# A four-helix minibinder against a Marinobacter PEP-CTERM protein

The binder covers two adjoining surfaces of a PEP-CTERM protein-sorting domain-containing protein from Marinobacter: a patch of β-strands and a largely hydrophobic helix near the C-terminus.

Target: MRKLTQGLAMAAAVGFAGAAQAAYIGTVANTAPAEAPSAIPSNNDYANGNGLGTDFIPTQYYDTTDSVLLSHSLESVSTDPFKLTFTYLGKEAGYTGSFLYEGSEVFNTGTSGLGDTFSAIYTSGLGKLDFGFSSLAWGNPVGSVSNQGTGNQANGYNFSIFEAGEDWFILSLDDNNQVDDNHDDMLVMVKASQVPEPGTLALLGLGLAGIAVRMKGRKKA

Starting binder: SLESVKKLYKFLQKMLASLKKNGFSDELVNLLYNIINGDNSDDELKKNIEEFLKKFEEEMASSGKSGDIDFDFTPEEEAEFDKLLEELQ

Predicted complex (target, then binder):
């Protein structure tokens, strides 16, 4: 039902008066009127899989480089829980960047490896996802942006959103380290998927108990 | 419940780090990594869990490792894990 509802919601959105997001997450505009998505340049590093080494092809591109506002954010469009998976795709610039989820750093350009992945279960219902970026230059803060922000951003410290597919986005930070040519200083892929069935996860728990693995400190009666 | 699943994911992340620290194979670590982070269908997830558990048992038996693996849990994390195991049974 939920998977069919997602597909039906996409088809039904063509027939309904409202915007239809059959997925768990989507984009939301932070301006009124909404900024139109940019055309994807023919030689964009992420078109045709360039720069990522994947078969990802962006469908739309939201860029905030000329705005003091973050033009779009990612939001949950689901009242049901889902799994969020973030993947670190690399960096281009020398500042130390951090990607934070719900207030905790999950990636750092100085310590994270390409392809490092973090997953969490999202349970907060509708609304903007609680992630963001921050950067340090030689240990000093130089900028930050929150996906939940609605105010003016510091000059040029923003991220762009590439739509890669249903429930599949790439976040591209511009940390404004150089005034001239620097772009895409930290890249994070975001995917949303169904929460695994609790019965399936119970197989893991029962199997661990049956192997007689004794984690030190679990017996604290 | 949904809160139990959230707590399980936090625990699995600590288990993943501990398996690396205790010298388990890259294959075993990657199996758990994919269980936590992969975009698996339910059938794929079941298969990956079964494979992980089989490999884990094999490495415990062949390496001479005891079932006494030290995960650096706080007392609160120990209680949460024990409660989680009860909820899964």

Binder helices 1 and 2 meet the strands around target Ser119 and Ile121, while helices 1, 3 and 4 and a long loop flank the target helix, Thr200 to Lys216. Every structure, gain, loss and neutral result here is computed rather than measured. Each variant edits the best binder so far, called the parent.

## p.Leu53Lys

With p.Leu53Lys, the binder is predicted to bind as before. Leu53, in helix 3, rests against target Gly207, which lysine only grazes. That contact appears dispensable, and the parent stays.

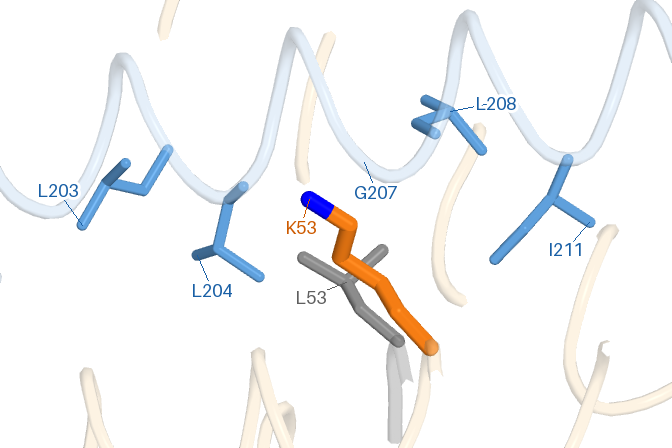
Binder p.Leu53Lys near target Gly207 and Ile211, with the old side chain gray, the new one orange and target residues blue. Each close-up shows one of several predicted models, with close polar atoms joined by dashes; the text counts only contacts that most of the models share.

## p.Phe81Thr

Swapped into the parent, p.Phe81Thr leaves predicted binding about level. The helix 4 phenylalanine has no steady target contact here, so there is little to lose, and threonine just brushes target Ala209.

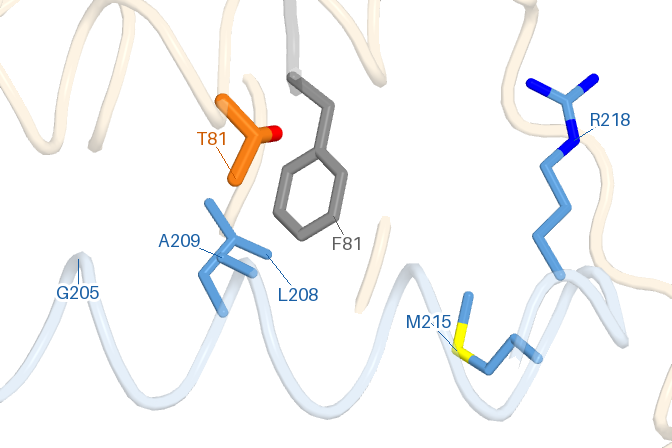
Binder p.Phe81Thr near target Leu208 and Ala209.

## p.Lys6Ala

Predicted binding stays put with p.Lys6Ala. Alanine keeps this helix 1 position against target Ile121 but gives up the hydrogen bond to target Thr123, which seems to contribute little.

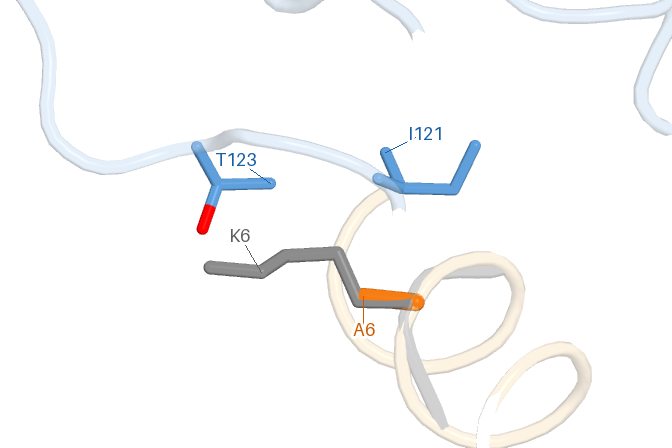
Binder p.Lys6Ala beside target Ile121 and Thr123, with the old binder overlaid on the new pose.

## p.Asn37Met and p.Ile69Val

The variant carrying p.Asn37Met and p.Ile69Val is predicted to be far looser than the parent and is dropped. Asn37, in helix 2, hydrogen-bonds to the side chain and backbone of target Ser119, while loop residue Ile69 skims target Met215. Methionine cannot reproduce the amide's bonds, a plausible cause, but the variant has no reliable pose to inspect.

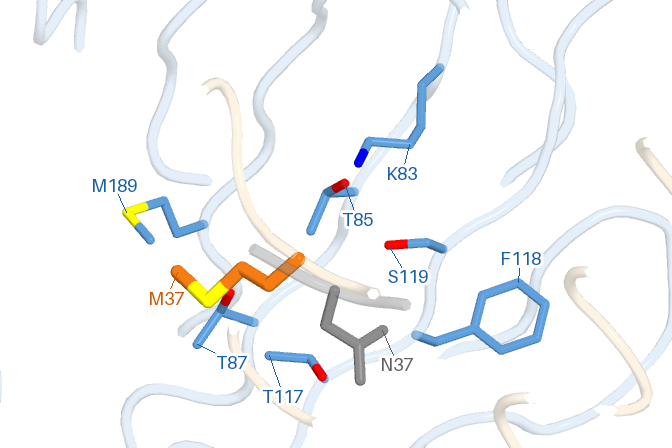
Binder p.Asn37Met near target Thr117, Phe118 and Ser119.

## p.Tyr9Met and p.Gly67Leu

Given p.Tyr9Met and p.Gly67Leu, the binder is expected to bind as before. In helix 1, Met9 retains the tyrosine's contacts with target Lys83 and Ile121 but loses Ser119 and Pro196. Loop residue Leu67 settles against target Met215, so loss and gain may cancel.

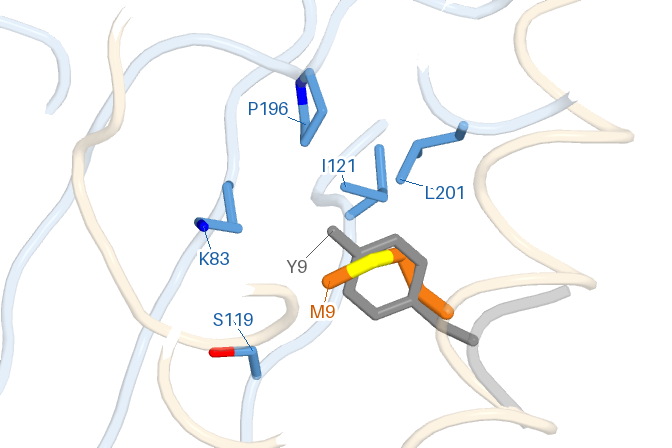
Binder p.Tyr9Met near target Lys83, Ile121 and Pro196.

## p.Lys46Arg and p.Ile69Val

Together, p.Lys46Arg and p.Ile69Val barely alter modelled binding. In helix 3, Arg46 adds a hydrogen bond to target Thr200 and reaches Leu203, while Val69 lies against target Met215. Valine's tolerance here points to Met37 as the likelier cause of the earlier loss.

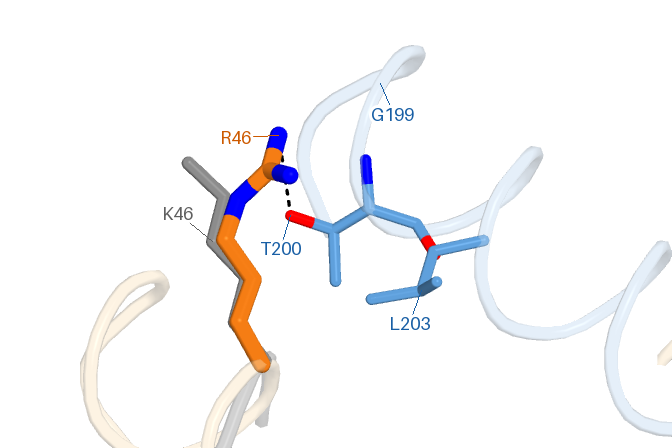
Binder p.Lys46Arg beside target Thr200 and Leu203.

## p.Lys6Thr and p.Leu85Gln

Computed binding holds steady with p.Lys6Thr and p.Leu85Gln. Thr6 loses the bond to target Thr123, as alanine did. In helix 4, position 85 trades a glancing touch on target Gly205 for packing against Ala209, without net benefit.

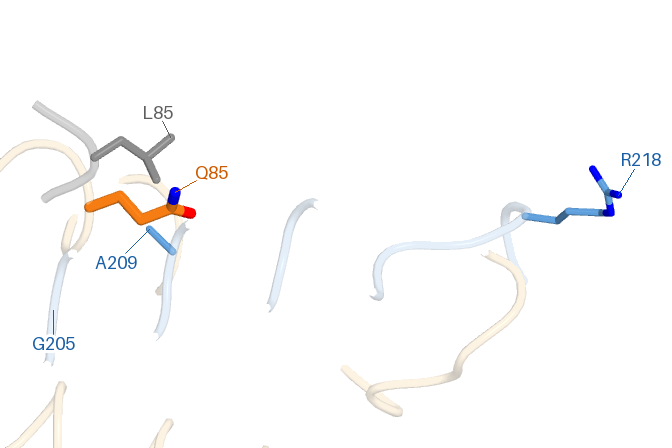
Binder p.Leu85Gln near target Gly205 and Ala209.

## p.Leu8Asn

The p.Leu8Asn variant is predicted to be looser than the parent. Leu8, in helix 1, lies against target Leu201, whereas asparagine meets Leu208. A polar amide probably makes a poor partner for these leucines, and the starting design remains the parent.

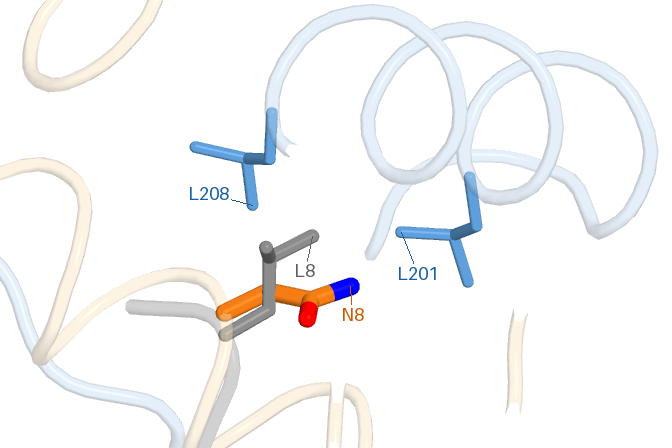
Binder p.Leu8Asn with target Leu201 and Leu208.

## p.Phe56Gln and p.Phe81Ile

With p.Phe56Gln and p.Phe81Ile, the binder is predicted to bind about as readily. Gln56 keeps helix 3 against target Ile211, and Ile81 gains target Leu208. Neither aromatic ring looks essential in this parent.

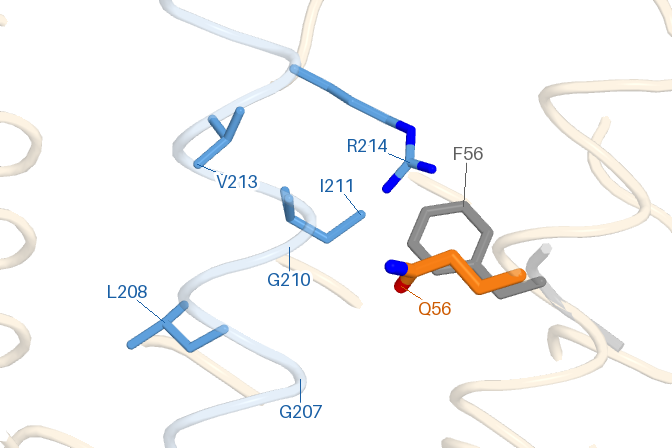
Binder p.Phe56Gln near target Ile211 and Arg214.

## p.Phe71Leu

Swapped in, p.Phe71Leu greatly boosts predicted binding. In the loop after helix 3, phenylalanine contacts target Met215, while leucine contacts both Met215 and Lys216. Binder Met15 and Leu19 also close on target Met215, and binder Lys6 gains a salt bridge to target Glu102. The smaller hydrophobe may let the binder seat more closely around the helix end. This variant becomes the parent.

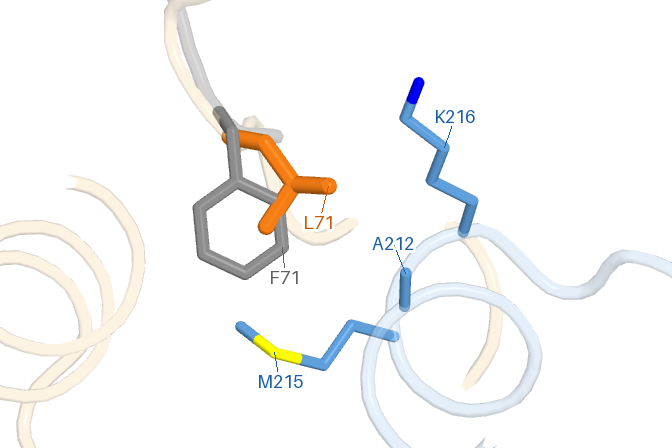
Binder p.Phe71Leu beside target Met215 and Lys216, with the old binder overlaid on the new pose.

## p.Asp42Gln

Predicted binding falls steeply with p.Asp42Gln. Asp42, in helix 3, hydrogen-bonds to target Thr200 and the backbone of Glu197. Glutamine keeps the backbone bond and removes the like-charge pairing with Glu197, but loses Thr200. A short carboxylate probably suits the start of the target helix well enough to outweigh that repulsion.

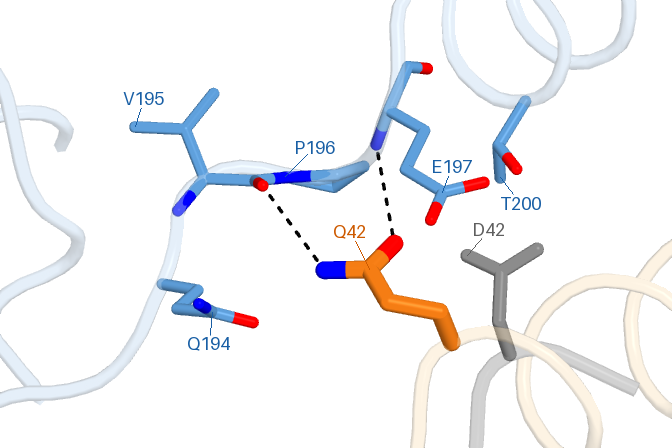
Binder p.Asp42Gln near target Pro196, Glu197 and Thr200.

## p.Phe81Tyr

The p.Phe81Tyr variant is modelled as far looser than the parent. Phe81 now sits against target Leu208 and Ala212, and tyrosine keeps both while adding Lys216. Elsewhere, binder Lys6 loses target Glu102 and binder Leu19 loses target Met215. Smaller residues were tolerated in the earlier parent, so the added bulk may shift the pose, though the local contacts do not explain the drop.

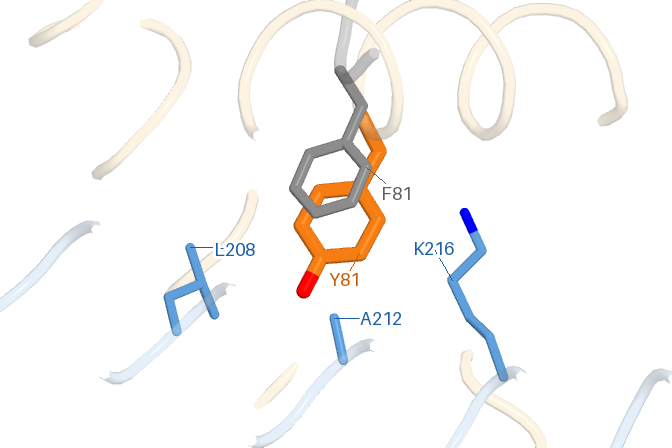
Binder p.Phe81Tyr with target Leu208, Ala212 and Lys216.

## p.Lys6Phe and p.Ile69Leu

Carrying p.Lys6Phe and p.Ile69Leu, the binder is predicted to bind less readily. Phe6 forfeits the salt bridge to target Glu102 and hardly reaches Ile121. Leu69 preserves both packing and a backbone hydrogen bond with target Met215. Position 6 is the likelier cause, since its earlier neutral edits were made in a parent lacking that bridge, but neither edit is isolated.

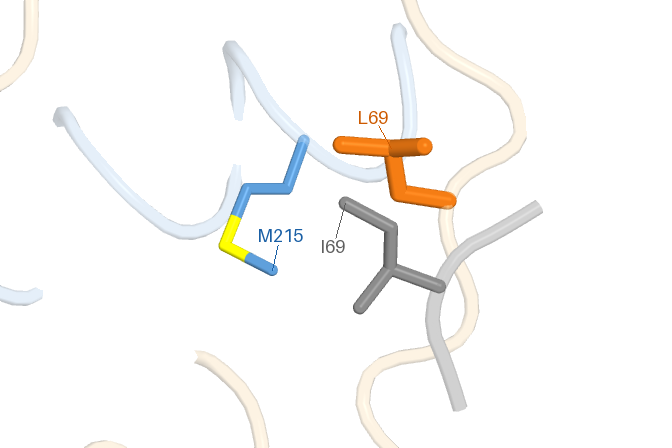
Binder p.Ile69Leu beside target Met215.

## p.Ile49Thr

Introduced into the parent, p.Ile49Thr severely impairs computed binding. Both residues at this helix 3 position contact target Leu203 and Leu204, but threonine is smaller and probably buries a hydroxyl among leucines. Binder Leu12 also loses target Leu204, and binder Gln13 leaves the strand.

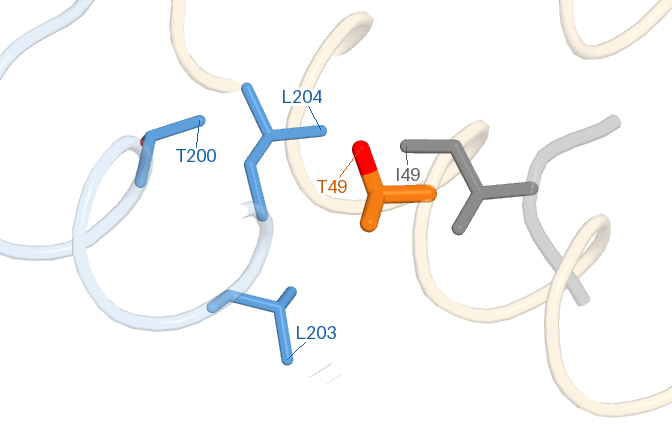
Binder p.Ile49Thr against target Leu203 and Leu204.

## p.Ile36Ala and p.Leu88Phe

Predicted binding goes up with p.Ile36Ala and p.Leu88Phe. In helix 4, Leu88 meets only target Gly205, whereas phenylalanine spans Leu201, Ala202 and Gly205, where small residues plausibly leave room for a ring. In helix 2, Ala36 loses a backbone bond to target Lys83, while nearby binder Asp39 gains a salt bridge to target Lys191. The credit cannot be divided, and both edits enter the parent.

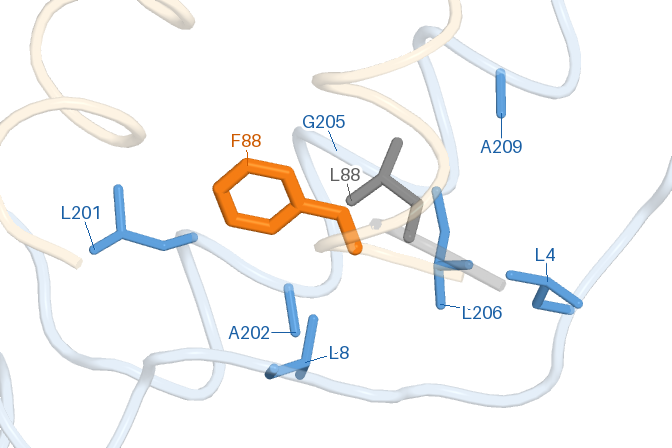
Binder p.Leu88Phe near target Leu201, Ala202 and Gly205.

## p.Tyr9Phe and p.Ala36Leu

The pairing of p.Tyr9Phe and p.Ala36Leu is expected to be far looser than the parent. Phe9 adds target Lys83 and Pro196 to its Ile121 contact, and Leu36 makes backbone bonds to target Lys83 and Ser119. However, binder Asn37 and Gly38 lose their backbone bonds to those same residues, suggesting a less favorable fit against the strands.

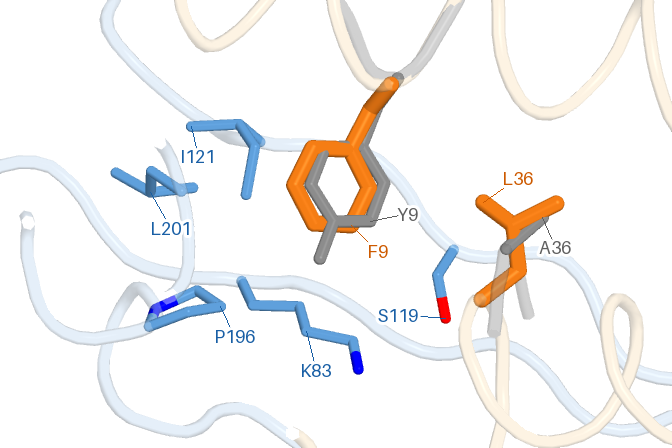
Binder p.Tyr9Phe and p.Ala36Leu near target Lys83, Ser119 and Ile121.

## p.Gln13Val and p.Glu50Phe

With p.Gln13Val and p.Glu50Phe, the binder is predicted to bind much less readily. Val13 keeps helix 1 against target Phe118, but Phe50, in helix 3, loses the glutamate's contact with target Leu203. Bonds to target Thr117, Ser119 and Lys191 also disappear. The added hydrophobic surface finds no new partner, and either edit could be responsible.

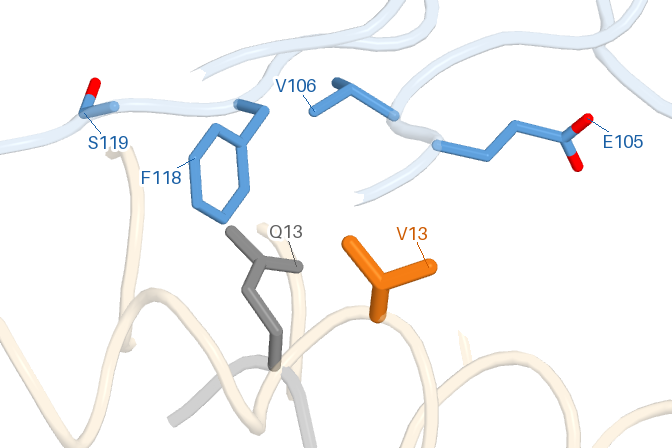
Binder p.Gln13Val near target Phe118 and Ser119.

## p.Tyr9Phe

On its own, p.Tyr9Phe impairs predicted binding, though less than with Leu36, which suggests that leucine added to that loss. Phenylalanine again gains target Lys83 and Pro196, while binder Glu3 loses target Thr123 and binder Phe24 loses target Met215. Tyrosine's hydroxyl shows no target bond, and methionine was tolerated in an earlier pair, so the cause is unclear. The parent stands.

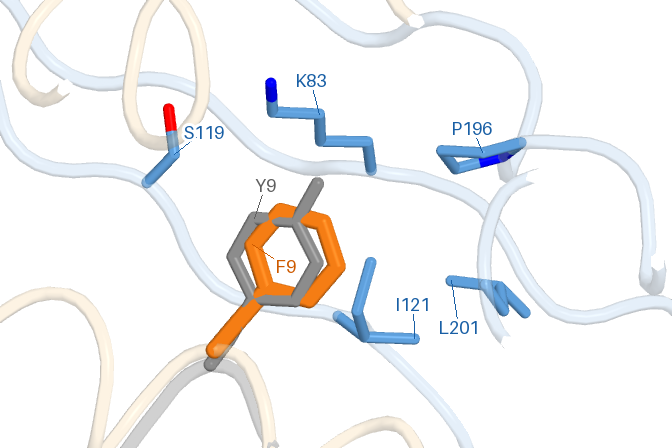
Binder p.Tyr9Phe near target Lys83, Ile121 and Pro196.

## What this target wants from a binder

The best design carries p.Ile36Ala, p.Phe71Leu and p.Leu88Phe. It is predicted to bind far better than the start, with a confidently modelled interface.

Final binder: SLESVKKLYKFLQKMLASLKKNGFSDELVNLLYNIANGDNSDDELKKNIEEFLKKFEEEMASSGKSGDIDLDFTPEEEAEFDKLLEEFQ

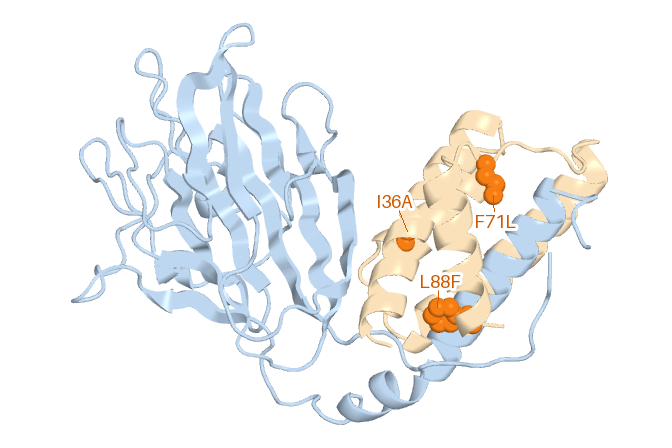
The final complex, with the target pale blue, the binder pale orange and the changed side chains as orange spheres.

Along the target helix, the predictions favor hydrophobic side chains of fitting size: binder Leu8 and Ile49 against the target's leucines, Leu71 at target Met215 and Lys216, and Phe81 rather than tyrosine at target Ala212. Binder Phe88 over target Gly205 is favored in combination with Ala36.

The polar anchors they favor are binder Asp42 at target Thr200 and, less certainly, Asn37 at target Ser119 and Lys6 at target Glu102. Binder Tyr9 is preferred to phenylalanine over target Ile121. Binder positions 46, 53, 56 and 85 appear more tolerant, at least in the starting design.

The predictions argue against polar residues at binder positions 8 and 49, glutamine at 42, and edits that disturb the backbone bonds to the strands. Extra contacts at one position are no guarantee of better predicted binding when others are lost elsewhere.